Q: What is the target?

A: The acyl carrier protein AcpXL from Luteibacter, or possibly one domain of it.

Q: And the site?

A: A helical stretch mixing hydrophobic and acidic side chains, with its neighboring loops. All structures are computed, and every statement about binding comes from a prediction for the interface, with nothing measured.

Q: The target sequence is: MNVSPLADHVGEQIIAIVARQTHVEPASLVPEATLKDLGISSLDAIELIFELEEHFDIHFPDEGANFESDSVGHLISAVQAALTAQSGHTGTVV

The starting antibody Fv is: VH: QVQLVQSGAEVKKPGSSVKVSCKASGGSLSRLALSWVRQAPGQGLEWMGGIITIFGRTNYAQKFQGRVTITADESTSTAYMELSSLRSEDTAVYYCARIAVSRRSGRPFDIWGQGTMVTVSS VL: DIQMTQSPSTLSASVGDRVTITCRASQSIRSYLAWYQQKPGKAPKLLIYKASNLQSGVPSRFSGSGSGTEFTLTISSLQPDDFATYYCQQSYNTLATFGGGTKVEIK

Predicted structure:
């Protein structure tokens, strides 16, 4: 199931990572579901931060890394925002 | 390599408080999960509580709820555990330890401070 | 809280013996189980993480097994350096708990 390189693929990868790390069924990871309501603990959440940073080669700001109460959709948006910020930084036109 | 270095031994009177420090060297506190564990003479390990610094989130064992406060000061890379209303049964070695939270580690306490002896006596 | 029951509390053994220590959780902790060694006057030292993974620098005579509620630490051939106290610890949730410990003594 290959989709366009960036937007579709990121969401699928995040859902796979969250499901693997937290043992939550992938089908329950709908955009409006919050990590807290899925039973994802604060230890799960900090592990997710580090796993996402490693997988996508990104760095969340300490402030922006506080997604314990955020939704799956917000998590995906945060990763995409971090990817865009790093791409813009490294892609500065000469 | 992160190392955890704790403050020195203390002798306290009953009813007073103790504040033990745990300094992280070779790394930042901003993204640490730390626990405090104590061990009375001849006894086993007893988890007291912990802090996840990026969230500012503390969790305490029910036995210590209301007497223990765990904090972190990122500017000095130092965490603190304060235990109030001390009793003789609080005489113990107090450890800080890092919880490993990456690469599917299973959350072991992989780095320990050297321990701080706290003696509570009249 | 998740109760961790460790057995035996004390074990007498000779150098060369195979030693087995058991840890049982009051509910499933999957593989969120660690084993520690502690010698008198020293901080605990991590031996096994995630039930069965050997920590770097730990001799291969140590092994861990189990998942769910029952876990075992094995020392295949006891050495003089192995006389110590051993603890299991769960980290499945934010309220970590330790087993009561197993003191391994010279027979």
């Amino acid at each position: 199931m290959n989709v366009s390189p960036l937007a579709d693929h990121v969401g699928e990868q995040i859902i796979a990572i969250v499901a693997r790390q937290t043992h939550v069924e992938p089908a329950s990871l709908v955009p409006e579901a919050t990590l807290k309501d899925l039973g994802i603990s604060s230890l799960d959440a900090i592990e997710l931060i580090f796993e996402l940073e490693e997988h996508f080669d990104i760095h969340f700001p300490d402030e922006g890394a506080n997604f314990e109460s955020d939704s799956v959709g917000h998590l995906i948006s945060a990763v995409q925002a971090a990817l865009t910020a790093q791409s813009g930084h490294t892609g500065t036109v000469v | 390599q992160v190392q955890l270095v704790q403050s020195g031994a203390e002798v306290k009177k009953p009813g007073s408080s103790v504040k033990v420090s745990c300094k992280a060297s070779g790394g930042s506190l901003s993204r640490l999960a730390l626990s405090w564990v104590r061990q009375a003479p001849g006894q086993g390990l007893e988890w007291m509580g912990g802090i996840i610094t990026i969230f500012g989130r503390t969790n305490y064992a029910q036995k210590f709820q209301g007497r223990v406060t765990i904090t972190a000061d990122e500017s000095t890379s130092t965490a603190y555990m304060e235990l109030s209303s001390l009793r003789s049964e609080d005489t113990a070695v107090y450890y800080c330890a890092r919880i490993a939270v990456s690469r599917r580690s299973g959350r072991p306490f992989d780095i320990w401070g050297q321990g701080t002896m706290v003696t509570v006596s009249s | 809280d998740i109760q961790m029951t460790q057995s035996p509390s004390t074990l007498s053994a000779s150098v060369g013996d195979r030693v087995t220590i058991t840890c049982r959780a009051s509910q499933s902790i999957r593989s969120y189980l660690a084993w520690y060694q502690q010698k008198p006057g020293k901080a605990p030292k991590l031996l096994i993480y995630k039930a069965s993974n050997l920590q770097s620098g730990v001799p291969s005579r140590f092994s861990g097994s189990g998942s769910g509620t029952e876990f075992t630490l094995t020392i295949s051939s006891l050495q003089p350096d192995d006389f110590a106290t051993y603890y299991c610890q769960q980290s499945y949730n934010t309220l970590a708990t330790f087993g009561g410990g197993t003191k391994v003594e010279i027979k």

How are residues labelled?

A: H: and L: mark the heavy and light chains, each numbered sequentially; target residues have no prefix.

Q: What does H:Arg31Gly/H:Arg107Gln/L:Ser91Trp do?

A: H:Arg31, in CDR-H1, forms salt bridges with Glu53 and Asp62, packs against Phe50 and hydrogen-bonds to the Phe60 backbone. H:Arg107, in CDR-H3, pairs with Asp44 and Glu47 and touches Leu43. L:Ser91 has no steady contact. Computed binding goes down sharply, with no reliable pose. Removing two positive charges from an acidic interface probably contributes.

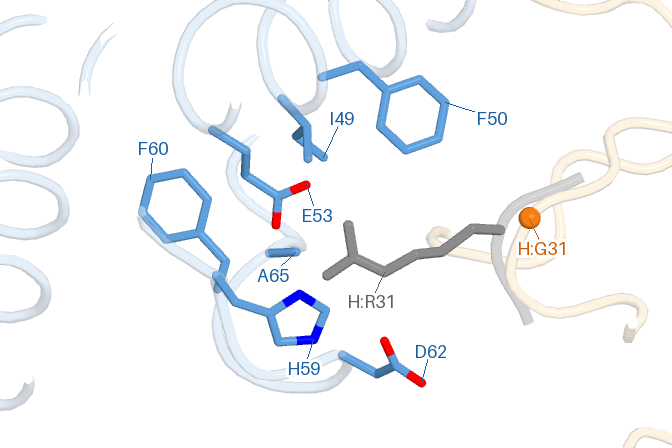
H:Arg31Gly laid onto the parent pose near Glu53 and Asp62, with the old side chain gray, the new orange and target residues blue. Throughout, dashed lines are the polar contacts of just the one model drawn; only those that persist from model to model count as bonds in the text.

Q: And H:Ser30Arg/H:Phe55Glu/L:Tyr32Lys?

A: H:Phe55, in CDR-H2, rests on Ser42, Ala45, Ile46, Ile49 and Asn66. H:Ser30 grazes Asp62, and L:Tyr32 grazes Gln21 and His23. The variant is computed to be very unfavorable and has no dependable pose. Glutamate plausibly suits that hydrophobic patch poorly.

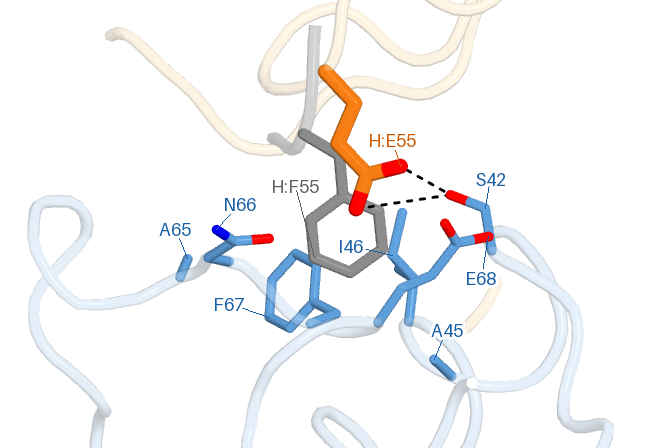
H:Phe55Glu beside Ala45 and Ile46.

Q: What about H:Arg31Val/H:Arg103Asn?

A: H:Arg31 bridges Glu53 and Asp62, while H:Arg103, in CDR-H3, pairs with Glu54. The modelled interaction gets much weaker, and no clear placement emerges. Neither neutral replacement can form a salt bridge.

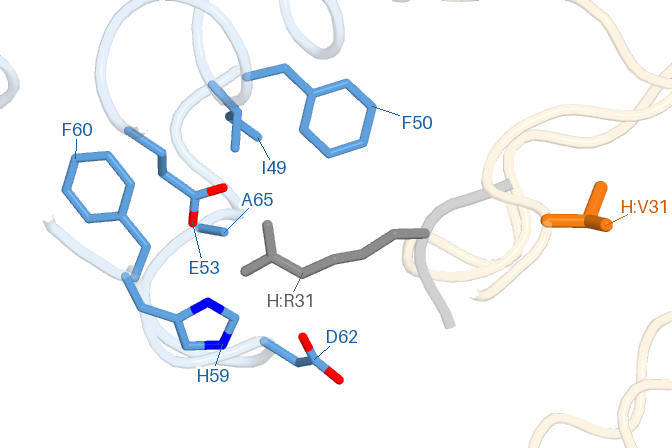
H:Arg31Val laid onto the parent pose near Phe50, Glu53 and Asp62.

Q: And H:Arg31Gln/H:Arg103Asn/L:Thr94Ala?

A: The same arginines change, along with L:Thr94, which touches Leu43 from CDR-L3. This is expected to hurt badly, and the pose is uncertain. Glutamine can hydrogen-bond, but probably cannot make up for the missing charge.

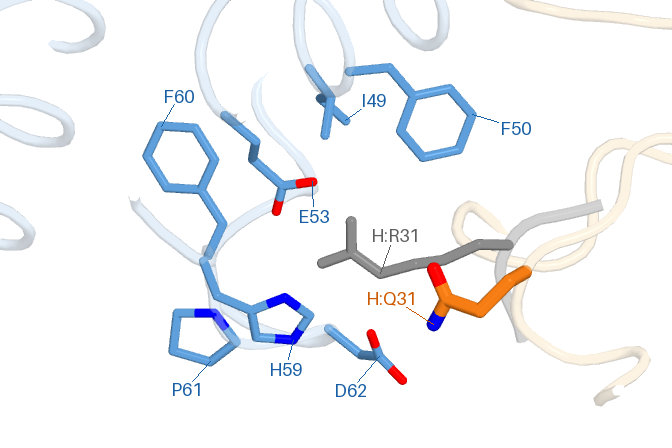
H:Arg31Gln laid onto the parent pose near Glu53, Phe60 and Asp62.

Q: What happens with H:Arg107Ile/L:Arg30Glu?

A: H:Arg107 pairs with Asp44 and Glu47; L:Arg30, in CDR-L1, packs against and hydrogen-bonds to His23. Computed binding goes far down, without a settled pose. Lost salt bridges and added negative charge could both matter.

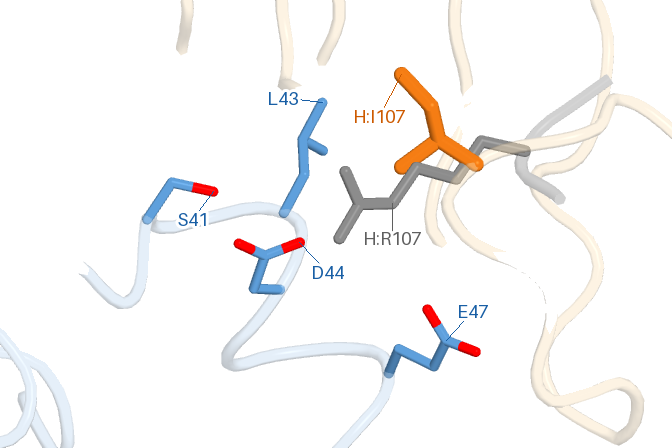
H:Arg107Ile beside Asp44 and Glu47.

Q: How does H:Arg31Tyr/H:Asn59Arg/L:Asn93Asp fare?

A: H:Arg31 holds its two acids, while H:Asn59 only brushes Ser42 and L:Asn93 brushes Leu43. The set is computed to be strongly unfavorable, with no trustworthy pose. An arginine elsewhere apparently does not compensate for H:Arg31.

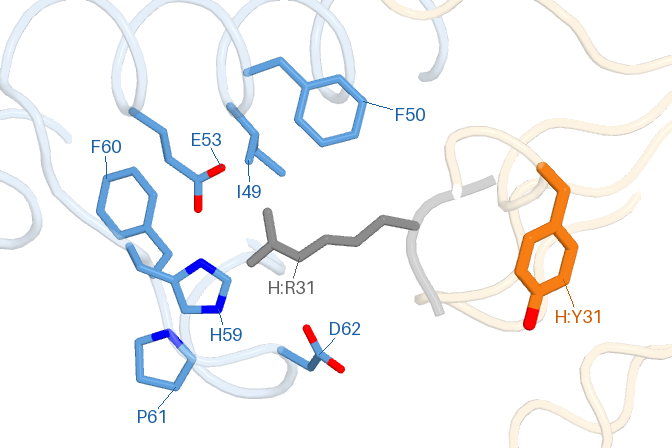
H:Arg31Tyr laid onto the parent pose near Phe50, Glu53 and Asp62.

Q: And H:Phe55Thr/L:Arg30Gly?

A: H:Phe55 covers the patch around Ile46, and L:Arg30 holds His23. The modelled interaction gets far weaker and lacks a convincing pose. Both replacements may be too short to reach their partners.

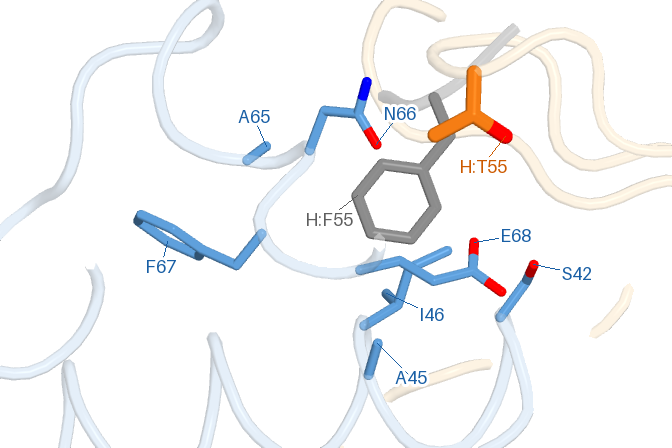
H:Phe55Thr beside Ala45, Ile46 and Asn66.

Q: What does H:Arg57Ala/L:Thr94Asp do?

A: H:Arg57, in CDR-H2, touches Ser42 and pairs with Glu68; L:Thr94 touches Leu43. Computed binding goes up, and this becomes the parent sequence. H:Ala57 gives up the salt bridge, but L:Asp94 hydrogen-bonds to the backbone of Ser42 and Leu43. These begin a helix, where free backbone NH groups suit a carboxylate. That may explain the gain, though neither mutation is tested alone.

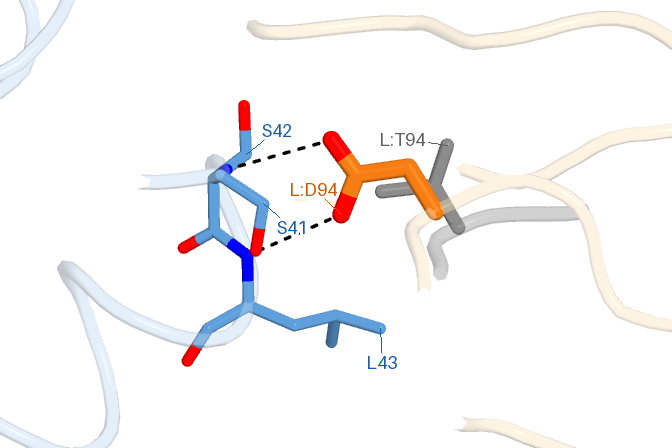
L:Thr94Asp beside Ser41, Ser42 and Leu43.

Q: What about H:Arg31Tyr/H:Val101Leu/L:Asp94Ser?

A: H:Arg31 has its salt bridges, L:Asp94 its backbone bonds, and H:Val101, in CDR-H3, sits against Ile46 and Phe50. The change is expected to hurt greatly, and no reliable pose remains. Two polar anchors are probably lost together.

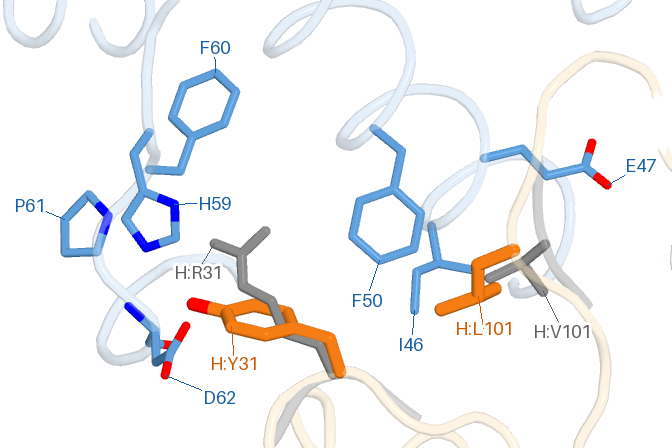
H:Arg31Tyr/H:Val101Leu laid onto the parent pose near Ile46, Phe50 and Asp62.

Q: And H:Ile52Pro/H:Ile54Leu/H:Arg104Leu?

A: In CDR-H2, H:Ile52 touches Ser42, Leu43 and Ile46, and H:Ile54 touches Ile46 and Ala65. H:Arg104 has no steady partner. The modelled interaction gets weaker, so the parent stays. H:Pro52 keeps only Ile46, H:Leu54 shifts to Phe50, and H:Leu104 gains nothing. Proline may cover too little of the helix.

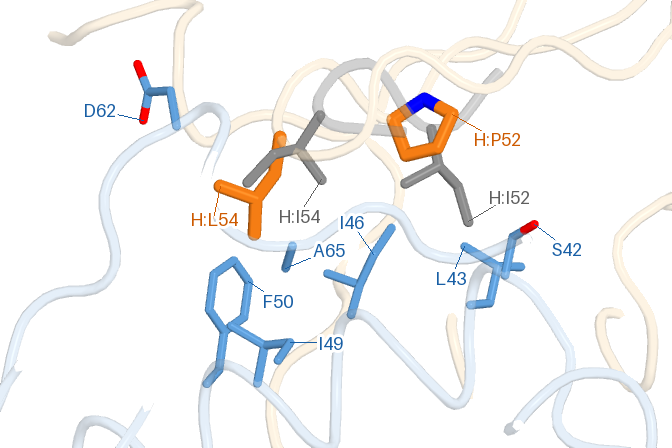
H:Ile52Pro/H:Ile54Leu beside Leu43, Ile46 and Phe50.

Q: How does H:Phe55Leu/H:Ala100Phe/L:Ala96Gln fare?

A: H:Phe55 lies against Ala45, Ile46, Ile49, Ala65 and Asn66; neither alanine makes steady contact. The variant is computed to be favorable and becomes the parent sequence. H:Leu55 keeps the first three partners and trades the others for Ser42 and Phe67. L:Gln96 reaches Leu43, H:Asn59 gains a hydrogen bond to Ser42, and H:Phe100 has no steady contact. Leucine seems to fit the hydrophobic patch, but the credit is shared.

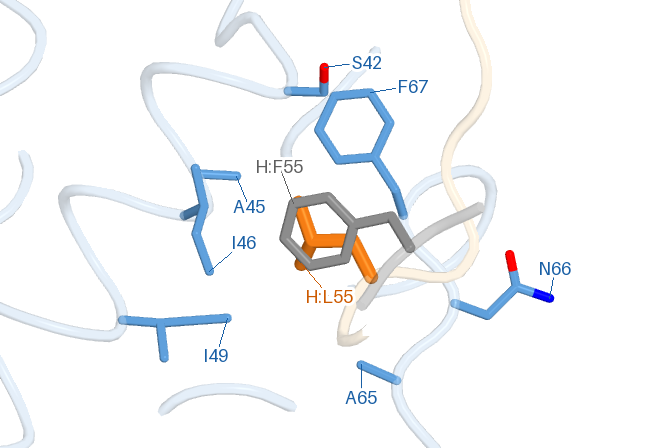
H:Phe55Leu beside Ile46, Ile49 and Phe67.

Q: And H:Ile54Leu/H:Arg104Pro/H:Phe109Leu?

A: H:Ile54 now touches Ile46, Ile49 and Asp62; the other two lack steady contacts. Computed binding is about unchanged, and the parent stays. H:Leu54 keeps Ile46 and Asp62, while H:Pro104 merely skims the target. A similar hydrophobic side chain seems tolerated at H:54.

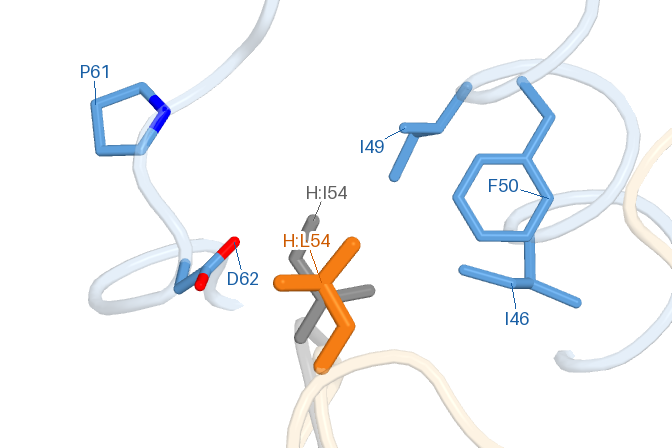
H:Ile54Leu beside Ile46, Ile49 and Asp62.

Q: What happens with H:Arg107Leu/L:Gln96Ile?

A: Both old residues touch Leu43, and H:Arg107 also bridges Asp44 and Glu47. Computed binding goes down steeply. H:Leu107 packs against Leu43 and Ile46, while L:Ile96 hardly reaches Leu43. Hydrophobic contact apparently cannot replace the two salt bridges.

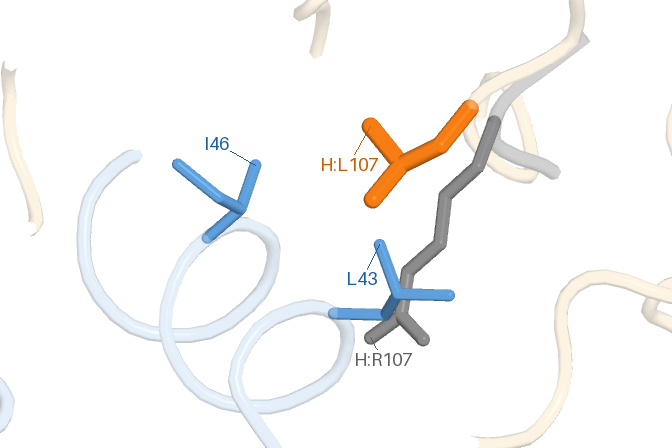
H:Arg107Leu near Leu43 and Ile46, with the parent laid onto the new pose.

Q: What about H:Ile52Val/H:Leu55Gln/H:Ala57Pro?

A: H:Ile52 touches Ser42, Leu43 and Ile46, H:Leu55 fills the hydrophobic patch, and H:Ala57 grazes Ser42 and Phe67. This is expected to hurt. H:Val52 keeps its partners and H:Pro57 stays marginal, but H:Gln55 leaves the patch to hydrogen-bond with the Glu63 backbone. The lost packing is a likely cost.

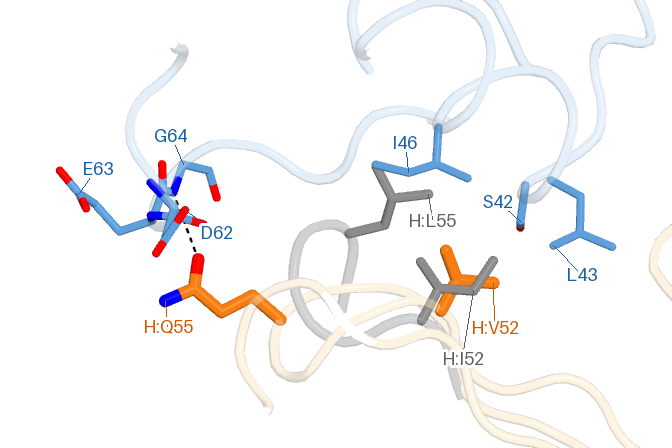
H:Ile52Val/H:Leu55Gln near Ile46 and Glu63, with the parent laid onto the new pose.

Q: And H:Arg31Tyr/H:Val101Leu/H:Ser102Asn?

A: H:Arg31 engages Glu53, His59, Phe60 and Asp62. H:Val101 touches Ile46, Glu47 and Phe50, and H:Ser102 brushes Glu47. The modelled interaction gets much weaker. H:Leu101 and H:Asn102 keep the same partners, whereas H:Tyr31 packs only against Phe50, which points to the lost arginine.

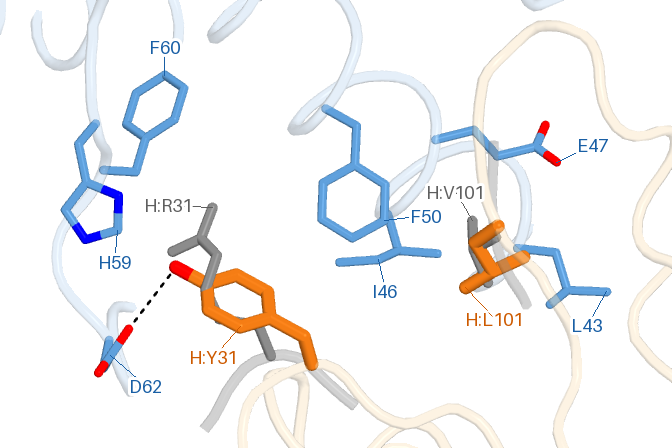
H:Arg31Tyr/H:Val101Leu beside Ile46, Phe50 and Asp62.

Q: What does H:Ser30Arg/L:Tyr32Glu/L:Asp94Asn do?

A: H:Ser30 now hydrogen-bonds to Asp62, L:Tyr32 grazes Glu47, and L:Asp94 caps the helix at Ser42 and Leu43. The set is computed to be highly unfavorable, with no clear pose. Neutral asparagine may cap less well, glutamate may repel Glu47, and arginine may crowd Asp62.

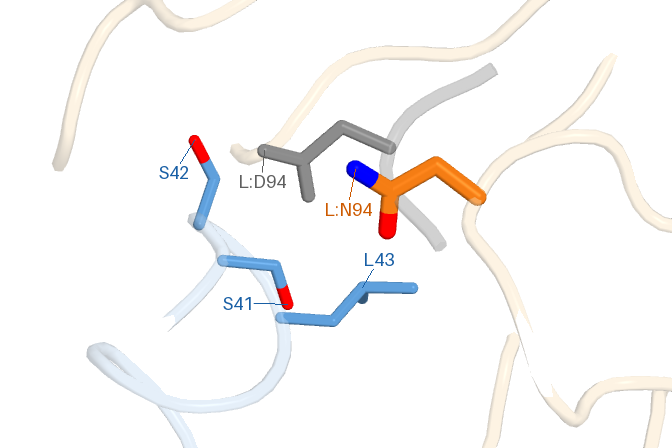
L:Asp94Asn beside Ser41, Ser42 and Leu43.

Q: How does H:Ala33Val/H:Ile54Leu/H:Gly56Asn fare?

A: H:Ala33, in CDR-H1, has no steady contact, H:Ile54 touches Ile46, Ile49 and Asp62, and H:Gly56 brushes Ala65. Computed binding goes up, making this the parent sequence. H:Val33 reaches Ile46, H:Leu54 keeps Ile46 and Asp62, and H:Asn56 skims Ala65 and Asn66. Valine's added packing is a plausible reason, although it is not isolated and some Leu43 contacts disappear.

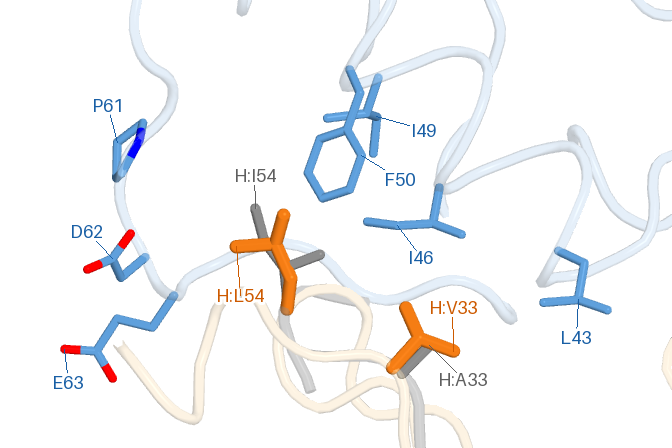
H:Ala33Val/H:Ile54Leu beside Ile46 and Asp62.

Q: And H:Ile99Leu/H:Ser105Gly/L:Asn93Ser?

A: H:Ile99 and L:Asn93 graze Leu43, and H:Ser105 has no steady partner. The modelled interaction holds about level, so the parent stays. H:Leu99 packs against Leu43 while the others remain peripheral; the contacts do not explain why this brings no gain.

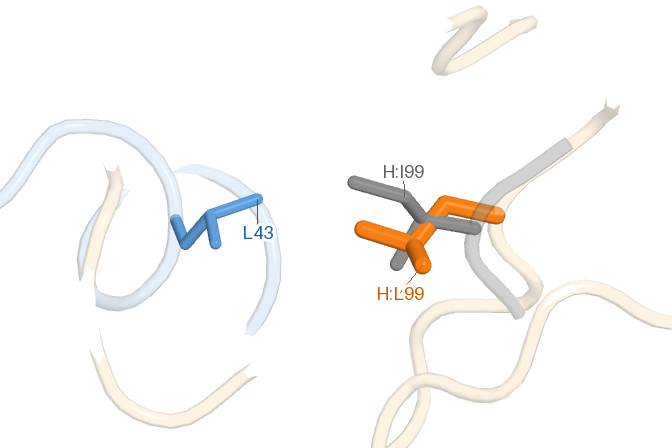
H:Ile99Leu beside Leu43.

Q: Which design comes out best?

A: The one carrying H:Ala33Val/H:Ile54Leu/H:Phe55Leu/H:Gly56Asn/H:Arg57Ala/H:Ala100Phe/L:Thr94Asp/L:Ala96Gln. Its predicted binding is far stronger than at the start, with a confidently modelled interface.

Its sequence is: VH: QVQLVQSGAEVKKPGSSVKVSCKASGGSLSRLVLSWVRQAPGQGLEWMGGIITLLNATNYAQKFQGRVTITADESTSTAYMELSSLRSEDTAVYYCARIFVSRRSGRPFDIWGQGTMVTVSS VL: DIQMTQSPSTLSASVGDRVTITCRASQSIRSYLAWYQQKPGKAPKLLIYKASNLQSGVPSRFSGSGSGTEFTLTISSLQPDDFATYYCQQSYNDLQTFGGGTKVEIK

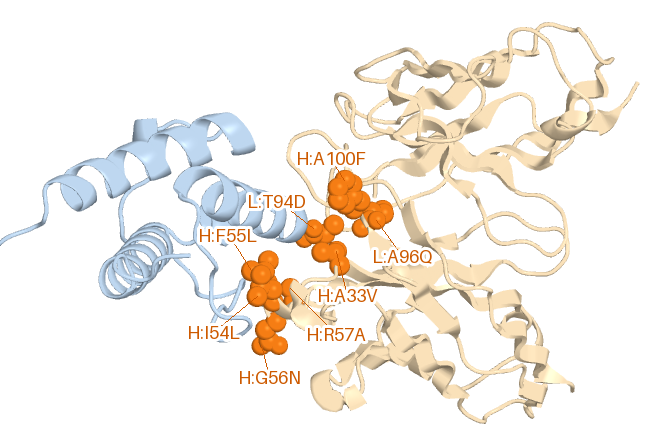
The final complex, with the target pale blue, the binder pale orange and side chains that differ from the start as orange spheres.

Q: What does this target want from a binder?

A: The predictions favor a hydrophobic center ringed by charged anchors. Aliphatic side chains at H:33, H:52, H:54, H:55 and H:101 surround Ile46, with H:Leu55 extending to Ile49 and Phe67. Arginine is favored at H:31 for Glu53 and Asp62, at H:107 for Asp44 and Glu47, and less certainly at H:103, which now pairs with Glu51. Aspartate at L:94 suits the backbone of Ser42 and Leu43, and L:Arg30 holds His23.

The predictions disfavor neutralizing those anchors, putting a polar residue at H:55, or placing proline at H:52. Because mutations always come in groups, each preference is an inference, best supported where it recurs, as at H:31, H:55 and H:107.